The target is a lysozyme inhibitor LprI family protein from Klebsiella pneumoniae, and the chain used here may be only one domain of it. Proteins of this family are named for blocking lysozyme, an enzyme that cuts bacterial cell walls.

Target sequence: MKISTMIIALLFVLINKTATAAENNFDCVKDSTTQMQIDSCASDKYKQTDKEMNELYFKLNSTLKNENLKQKSLLQSQRNWLKTRDSDCQLYTTISGGGSINNFIKLECLSEKTILRINFLKSLYKCETMPNEC

The binder is a minibinder of 66 residues, built from three helices.

Starting binder sequence: EEEKLLIEFARLFRYFIRQYFKNGKLSPREQRIFRALIELYKKAEKSGSYGAVAEDLAKLMKEFRQ

Structure prediction before any mutation:
Amino acid sequence: MKISTMIIALLFVLINKTATAAENNFDCVKDSTTQMQIDSCASDKYKQTDKEMNELYFKLNSTLKNENLKQKSLLQSQRNWLKTRDSDCQLYTTISGGGSINNFIKLECLSEKTILRINFLKSLYKCETMPNEC
Amino acid sequence: EEEKLLIEFARLFRYFIRQYFKNGKLSPREQRIFRALIELYKKAEKSGSYGAVAEDLAKLMKEFRQ
């Protein structure tokens, strides 16, 4: 009797810890009340997406360590893409004509472009590890 | 009040930016609303007050939700 109750209580505690960790990804712009908070929100999301992209690039690059031509193509593609991401998002900030929201717009642009790049790198990784799924 | 309105601008900018990158384009309706949003933001920045455009922003948000 008490064993089942203790297991449920332990699972509830673990689920709550997991839910709390998952809630660290909540929409922080909705909860922001200052400009500094919305800028930090956008910066943290960009840092997280940039880190995820770099980890995925390293993983894909390691898969190609014996594929010299593919590895060179991946490196060239990534370097060119990073330059394009940065310049495109700098250009994109001109939509507001200047002003205090420019940094937020730039960070949102960087995050969204990086998410698209992550999806592309994931598709390449799938092709390398599951060739029939290309 | 001023920071509340700035945050509303940020939420709307985030929505249209995300829609643009997700779909590769904005619909004609989304383009029209986003252009109006940009003009209200520019007007607020020029005047030094988001409160100066609060009524117009509220009207735009009502149109956006339709």

All the structures and all the binding outcomes described here come out of a computer model; none has been measured at the bench.

The site on the target has three parts. One is a polar stretch running from Asp27 through Lys30 and the loop residues Ser32, Thr33 and Thr34 to Gln35 and Ile38. The second is a greasy helical face made of Tyr92, Ile95, Ile101, Phe104 and Ile105, which runs on to the acidic residues Glu108 and Glu112. The third is a small loop, Ser96 to Gly99, leading into Ser100. In the starting model, helix 1 of the binder covers the first two parts: Glu3, Leu6 and Ile7 lie near the threonines and Gln35, Ala10 and Phe13 meet the greasy face, and Arg14 and Arg18 form salt bridges with Asp27, Glu108 and Glu112. Helix 2 covers the loop, mainly through Tyr41, and Tyr50 in helix 3 reaches Ser100. The starting design is the first reference, and each step is compared with the reference of the moment.

Step 1 puts tyrosine in place of Lys42. Regarding the target, the Tyr42 variant is predicted to be a worse binder than the reference. Lys42 sits in helix 2 and rests against the target's Ser96. The tyrosine leaves Ser96 and lies against Gly97 instead. Glycine has no side chain, so it probably offers a large aromatic ring little to hold. The reference keeps Lys42.

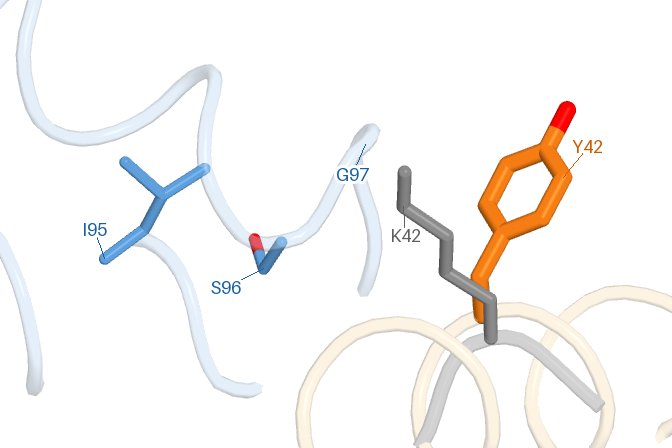
Tyrosine in place of the binder's Lys42, with the old side chain in gray, the new one in orange and the target's Ile95, Ser96 and Gly97 in blue. The close-ups each come from a single predicted structure, whose polar contacts are dashed; a bond that most other predictions lack is treated as absent in the text.

Step 2 puts serine in place of Ala10. With this mutation, the overall complex seems much more loosely bound in the model. Ala10 is in the middle of helix 1, where its small methyl group lies against the target's Phe104. Serine is nearly the same size but carries a polar hydroxyl, which probably suits a greasy aromatic neighbor less well. The model gives no reliable placement for the variant, so its contacts can't be read. Ala10 stays.

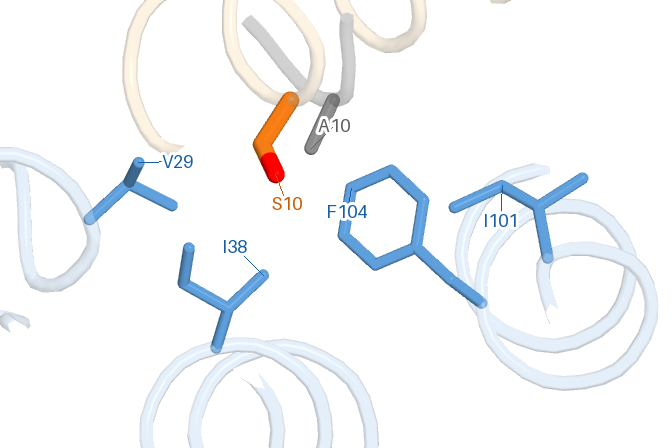
Serine in place of the binder's Ala10, near the target's Val29, Ile38, Ile101 and Phe104.

Step 3 puts proline in place of Tyr41. In this model, the mutation appears to leave the binder worse at binding the target. Tyr41, in helix 2, packs against the target's Ser96 and Ile101 and hydrogen-bonds to Ser100 and to the backbone of Ser100 and Ile101. Proline touches Gly97, Gly98 and Ile101 but makes none of those hydrogen bonds. Elsewhere, the binder's Phe9 gains Ile101 and Ile105, while Arg14 loses its salt bridge with Asp27. The likeliest reason for the drop is the loss of tyrosine's hydroxyl and ring. The reference is unchanged.

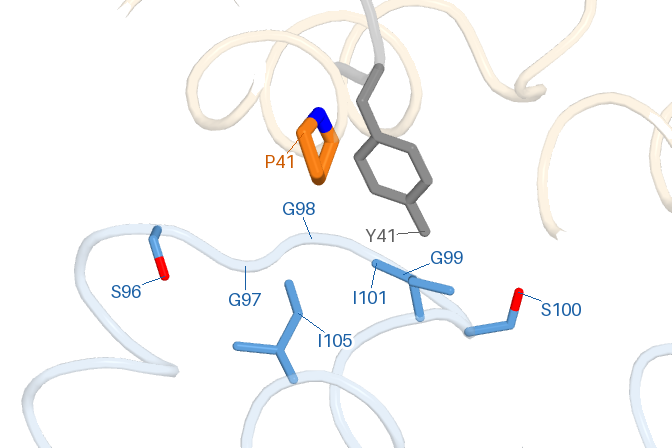
Proline in place of the binder's Tyr41, with the target's loop from Ser96 to Ser100 and its Ile101 and Ile105.

Step 4 puts leucine in place of Glu3. Entry for this mutation: relative to the reference, predicted binding deteriorates sharply. Glu3 is near the start of helix 1 and lies against the target's Thr34, with Thr33 and Gln35 close by. These neighbors are all polar, so a greasy leucine probably finds little to match it. The variant has no dependable modeled position, which leaves that reading tentative. Glu3 stays.

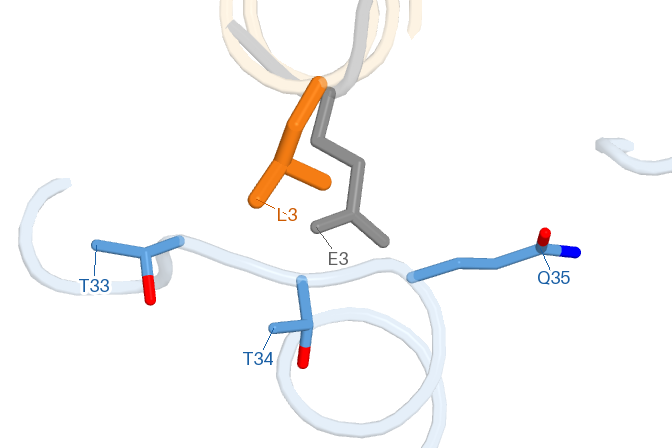
Leucine in place of the binder's Glu3, laid onto the earlier design's pose, beside the target's Thr33, Thr34 and Gln35.

Step 5 makes two mutations together, aspartate in place of Arg11 and leucine in place of Arg14. The pair, when compared with the reference, produces much looser predicted binding. Both arginines are in helix 1. Arg11 lies along the target's Lys30, and Arg14 forms a salt bridge with Asp27 while packing on Val29, Phe104 and Glu108. The double mutation removes two positive charges and adds a negative one near the target's Asp27 and Glu108, which probably hurts. The two changes are not separated, and the model doesn't place the variant with any certainty. Both arginines stay.

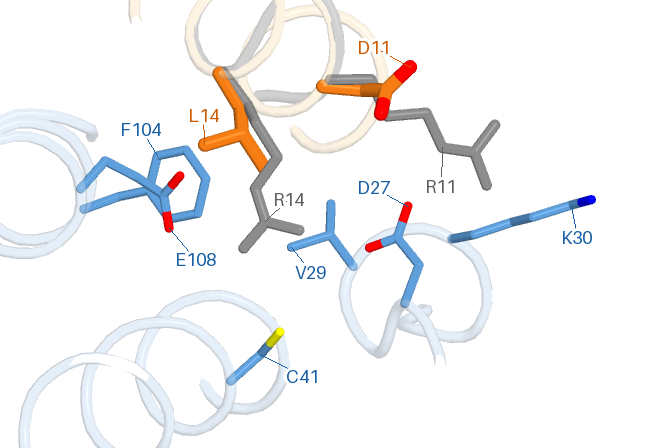
Aspartate in place of the binder's Arg11 and leucine in place of Arg14, laid onto the earlier design's pose, with the target's Asp27, Val29, Lys30, Cys41, Phe104 and Glu108.

Step 6 puts valine in place of Ile17. On the matter of this mutation, predicted binding suffers badly. Ile17, in helix 1, packs against the target's Tyr92, Ile105 and Glu108. Valine is just as greasy but one carbon shorter, so it may fill this spot less fully. That is a small change for so large a drop, and with no trustworthy placement of the variant the contacts don't settle the matter. The reference keeps Ile17.

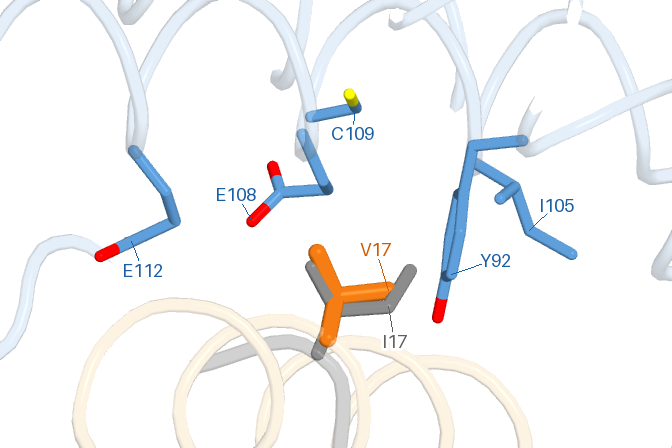
Valine in place of the binder's Ile17, near the target's Tyr92, Ile105, Glu108, Cys109 and Glu112.

Step 7 returns to position 42, with glutamine in place of Lys42. Regarding the target, the Gln42 variant is predicted to be about as good a binder as the reference. Lysine only packs on Ser96; glutamine packs there too and adds a hydrogen bond to that residue's backbone. The extra bond brings no visible gain. Both side chains are flexible and polar, which seems to be enough beside Ser96. With no advantage shown, Lys42 is kept.

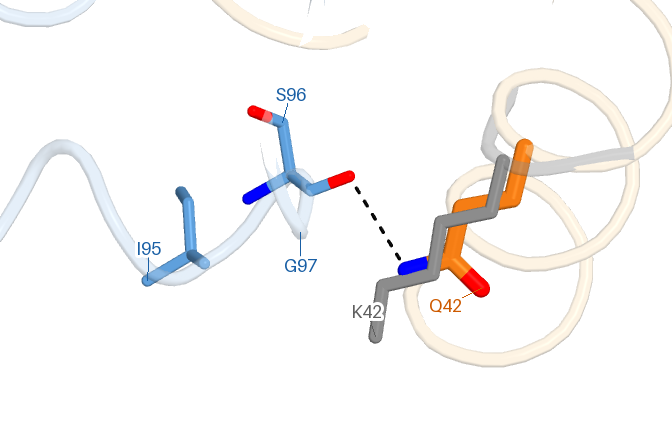
Glutamine in place of the binder's Lys42, with the target's Ile95, Ser96 and Gly97.

Step 8 puts phenylalanine in place of Tyr50. With this mutation, the overall complex seems far more loosely bound, as the model sees it. Tyr50 is the one residue of helix 3 that touches the target, through a hydrogen bond to Ser100. Phenylalanine keeps the ring and drops only the hydroxyl, so the loss of that bond is the natural suspect. The model can't position the variant confidently, so this remains an inference. Tyr50 stays.

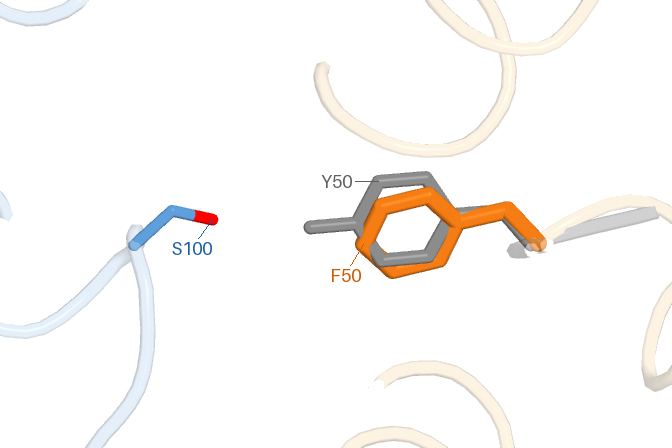
Phenylalanine in place of the binder's Tyr50, laid onto the earlier design's pose, beside the target's Ser100.

Step 9 makes two neighboring mutations at the end of helix 1, isoleucine in place of Phe21 and arginine in place of Lys22. In this model, the pair appears to leave the binder better at binding the target. Phe21 packs on the target's Cys109, Glu112 and Lys113; isoleucine keeps all three and adds Tyr92. Lys22 has no steady contact, whereas Arg22 packs on Glu112 and forms a salt bridge with it. Ile17 loses its touch on Glu108. The new pairing of opposite charges probably helps, but the two mutations come together and neither can be given the credit. Ile21 and Arg22 both enter the reference.

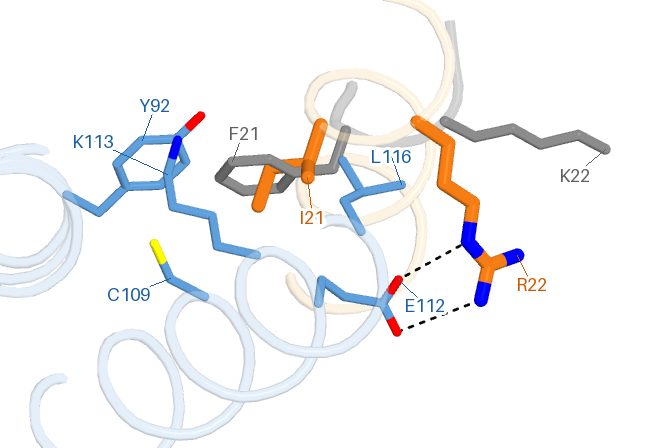
Isoleucine in place of the binder's Phe21 and arginine in place of Lys22, with the target's Tyr92, Cys109, Glu112, Lys113 and Leu116.

Step 10 puts valine in place of Ile7. Entry for this mutation: relative to the reference, predicted binding improves. Ile7 is in the first part of helix 1 and packs on the target's Thr33, Thr34 and Ile38. Valine keeps all three and also reaches Ser32. A slightly smaller greasy side chain may sit more closely against these small residues, though one added contact is a thin explanation. Val7 joins Ile21 and Arg22 in the reference.

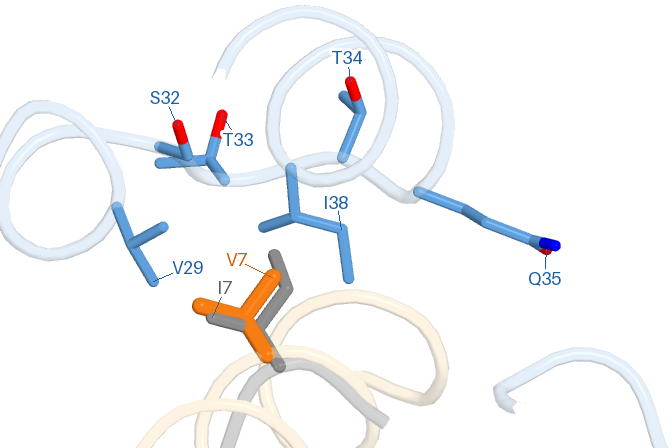
Valine in place of the binder's Ile7, with the target's Val29, Ser32, Thr33, Thr34, Gln35 and Ile38.

Step 11 puts valine in place of the binder's Ile38. The mutation, when compared with the reference, produces roughly equivalent predicted binding. This residue is in helix 2 and packs on the target's Ile95. The shorter valine has only a faint contact there. Since little changes overall, this greasy touch probably carries little of the binding. The reference keeps Ile38.

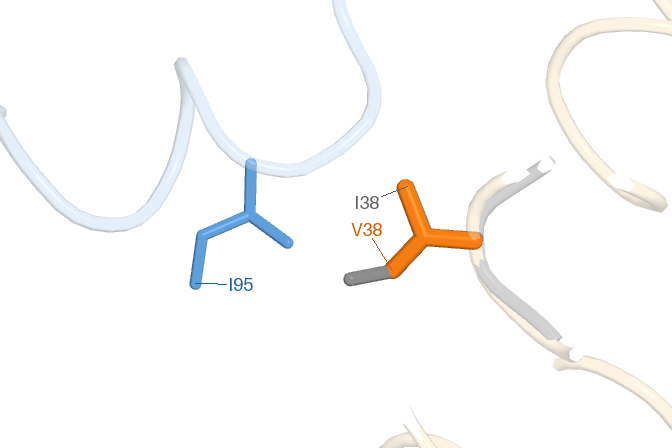
Valine in place of the binder's Ile38, near the target's Ile95.

Step 12 puts lysine in place of Glu3. On the matter of this mutation, predicted binding is more or less unaffected. Glu3 packs on the target's Thr34; Lys3 moves to Thr33. Around it, Val7 gives up its contacts with Thr33, Thr34 and the target's Ile38, while Leu6 picks up Thr34 and Ile38 and Ala10 also picks up Ile38. The charge at position 3 is reversed at no clear cost, perhaps because the threonines beside it are polar but uncharged. Glu3 is retained.

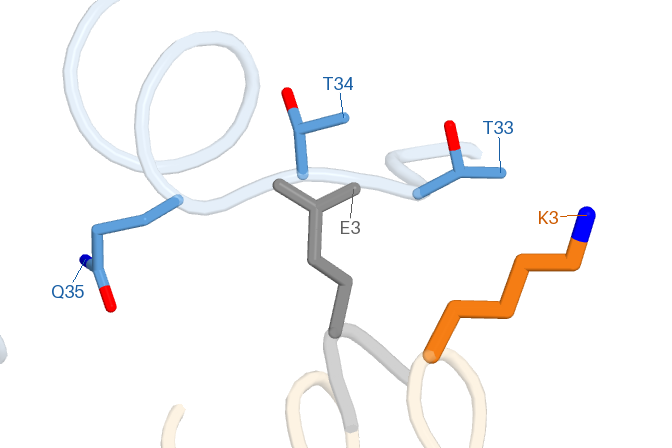
Lysine in place of the binder's Glu3, beside the target's Thr33, Thr34 and Gln35.

Step 13 tries the same position again, with glutamine in place of Glu3. Regarding the target, the Gln3 variant is predicted to be about as good a binder as the reference. Glutamine stays on Thr34 and adds a hydrogen bond to the backbone of the target's Gln35. It is close to glutamate in size and lacks the charge, so a charge here seems unnecessary as long as the side chain is polar. The reference still carries Glu3.

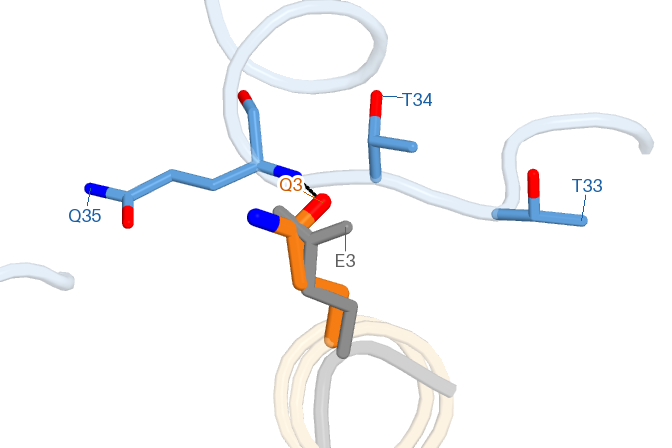
Glutamine in place of the binder's Glu3, with the target's Thr33, Thr34 and Gln35.

Step 14 combines methionine in place of Leu6 with isoleucine in place of Tyr41. With these two mutations, the overall complex seems more loosely bound in the model. Met6 keeps Leu6's contact with the target's Gln35 and adds Ile101. Ile41 holds on to Ile101 but loses Ser96 and both hydrogen bonds to the backbone of Ser100 and Ile101. Tyr20 and Ile21 also come away from Tyr92, and Tyr50 loses its bond to Ser100. Isoleucine can't replace tyrosine's polar hydroxyl, which is a likely part of the cost, but the pair is not separated. Leu6 and Tyr41 stay.

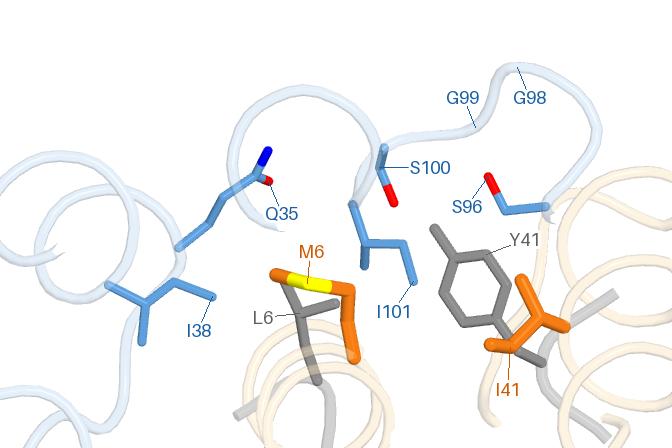
Methionine in place of the binder's Leu6 and isoleucine in place of Tyr41, with the target's Gln35, Ile38, Ser96, Gly98, Gly99, Ser100 and Ile101.

Step 15 combines glutamine in place of Arg11 with valine in place of Ile17. In this model, the pair appears to leave the binder about as good at binding the target as before. Arg11 packs on Lys30 and hydrogen-bonds to its backbone; Gln11 has only weak contacts with Asp27, Val29 and Lys30. Val17 keeps Tyr92 and Ile105 and gains Glu108 and Cys109. The binder also shifts on the target, with Leu6 gaining Thr34 and Ile38 as Val7 leaves Thr33 and Thr34. Valine at 17 does far worse in step 6, but there it is alone and in an earlier reference. The contacts don't show which difference matters. Arg11 and Ile17 are kept.

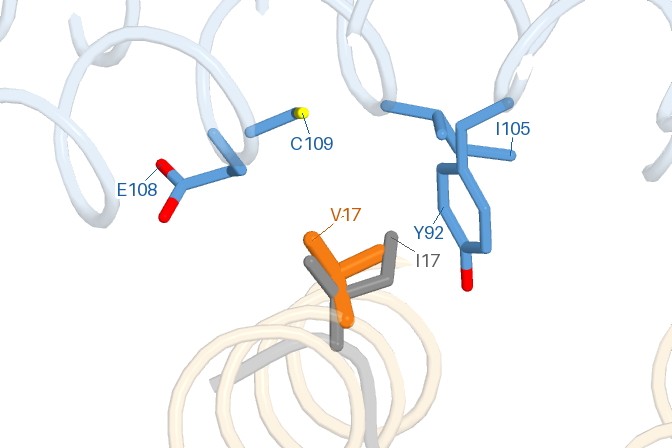
Valine in place of the binder's Ile17, from the double mutant, near the target's Tyr92, Ile105, Glu108 and Cys109.

Step 16 puts leucine in place of Tyr50. Entry for this mutation: relative to the reference, predicted binding deteriorates severely. The tyrosine's hydrogen bond to the target's Ser100 disappears, and leucine makes no lasting contact in its place. The binder shifts too, and Leu6 trades Gln35 for Thr34 and Ile38. Leucine, like the phenylalanine of step 8, has no hydroxyl to offer Ser100, which fits both results. Tyr50 remains.

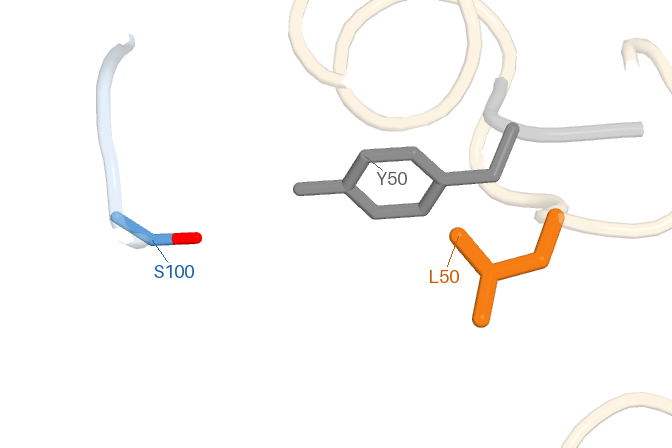
Leucine in place of the binder's Tyr50, beside the target's Ser100.

Step 17 combines leucine in place of Glu3 with methionine in place of Ala10. The pair, when compared with the reference, produces much looser predicted binding. Glu3 lies on the target's Thr34 and Ala10 on Phe104. Leucine at position 3 is already far worse alone in step 4, so it may account for much of this drop. Whether the larger methionine does harm of its own can't be told, and the model offers no firm placement to inspect. Both original residues stay.

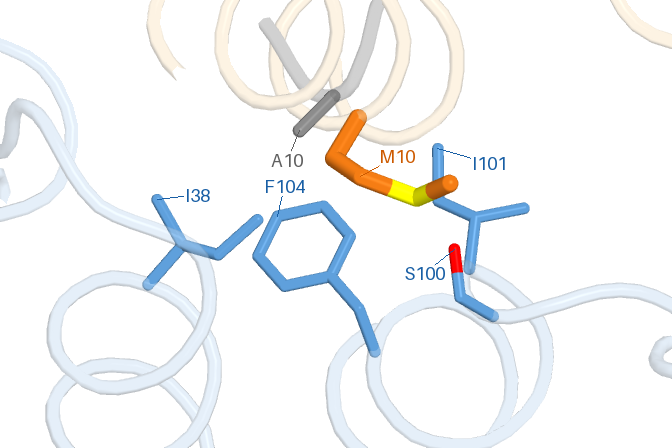
Methionine in place of the binder's Ala10, from the double mutant laid onto the earlier design's pose, with the target's Ile38, Ser100, Ile101 and Phe104.

Step 18 puts proline in place of Tyr20. On the matter of this mutation, predicted binding suffers. Tyr20, late in helix 1, packs on the target's Tyr92, one aromatic ring against another residue that has one. Proline has no aromatic ring and barely reaches Tyr92, and Ile17 swaps its own contact with Tyr92 for one with Cys109. Weaker cover over Tyr92 is the probable reason. Tyr20 stays.

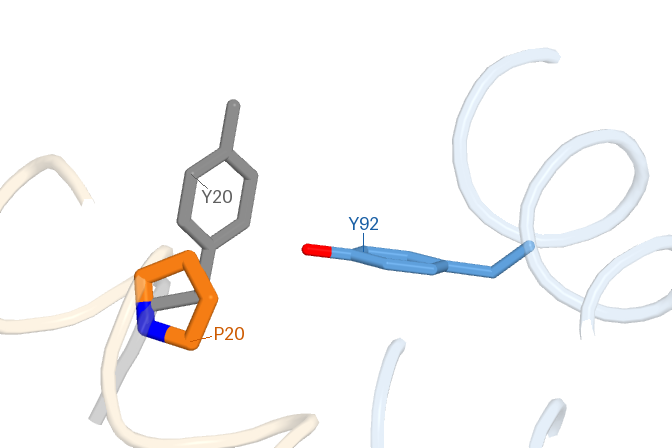
Proline in place of the binder's Tyr20, near the target's Tyr92.

Step 19 puts phenylalanine in place of Leu6. Regarding the target, the Phe6 variant is predicted to be a better binder than the reference. Leu6 packs only on Gln35. Phenylalanine keeps that contact and adds Ser100 and Ile101. In exchange, Glu45 and Tyr50 both lose their hydrogen bonds to Ser100. The larger aromatic side chain probably makes up for this by covering more of the greasy Ile101. Phe6 enters the reference.

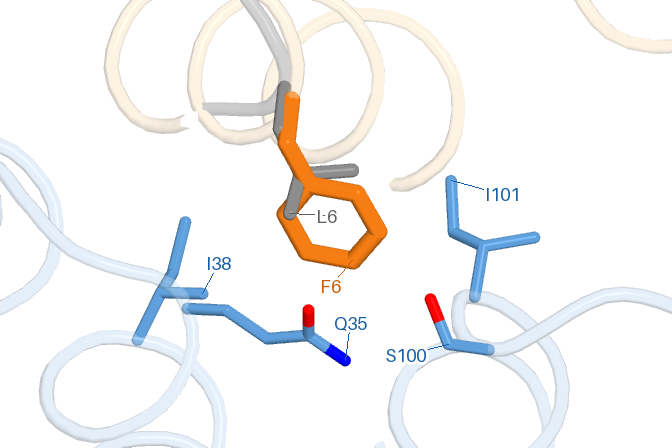
Phenylalanine in place of the binder's Leu6, with the target's Gln35, Ile38, Ser100 and Ile101.

The best design is therefore the one from step 19. It differs from the start by Phe6, Val7, Ile21 and Arg22, and it is predicted to bind far better than the starting design, with a confidently modeled interface.

Final binder sequence: EEEKLFVEFARLFRYFIRQYIRNGKLSPREQRIFRALIELYKKAEKSGSYGAVAEDLAKLMKEFRQ

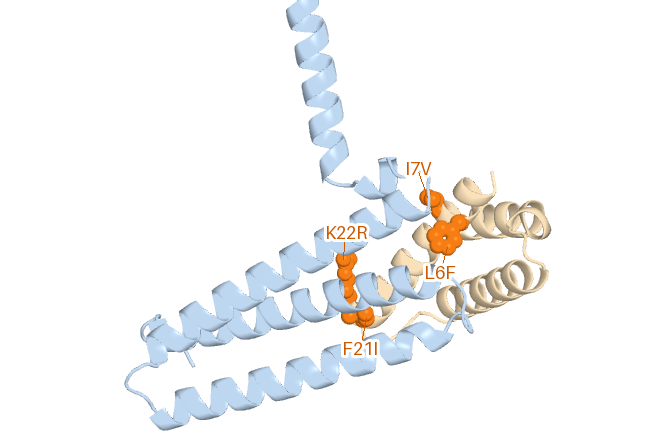
The whole final complex, with the target in pale blue, the binder in pale orange and the side chains that differ from the start as orange spheres.

Taken together, the predictions favor a binder whose first helix does most of the work. At position 3, beside the target's threonines, they favor a polar side chain: glutamate, lysine and glutamine come out about level, while leucine is far worse. Position 6 favors a large aromatic that reaches Ile101, and position 7 a compact greasy residue, with valine ahead of isoleucine. Position 10 favors small, nonpolar alanine against Phe104; serine is far worse, and methionine is tested only alongside a harmful partner.

Arginine at 14 matches the acidic Asp27, and losing it together with Arg11 is costly, though the shares are unknown. Arg11 itself may be replaceable by glutamine, seen only in a pair. Position 17 wants a greasy residue, and isoleucine is the safer choice, since valine's results conflict. An aromatic at 20 suits Tyr92 better than proline does. Isoleucine at 21 with arginine at 22 is favored as a pair, with Arg22 facing Glu112.

In helix 2, tyrosine at 41 is favored for combining a ring with hydrogen bonds to the backbone of Ser100 and Ile101. Position 42 accepts lysine or glutamine but not tyrosine, and position 38 accepts isoleucine or valine. In helix 3, Tyr50 should be kept: both replacements without a hydroxyl are far worse. Its bond to Ser100 is absent from the final model, however, and no step tests whether it still matters there. The things to avoid are greasy residues facing the threonines, polar ones against Phe104, proline at the tyrosine positions 20 and 41, and negative charge near Asp27 and the glutamates, this last resting on a single double mutation.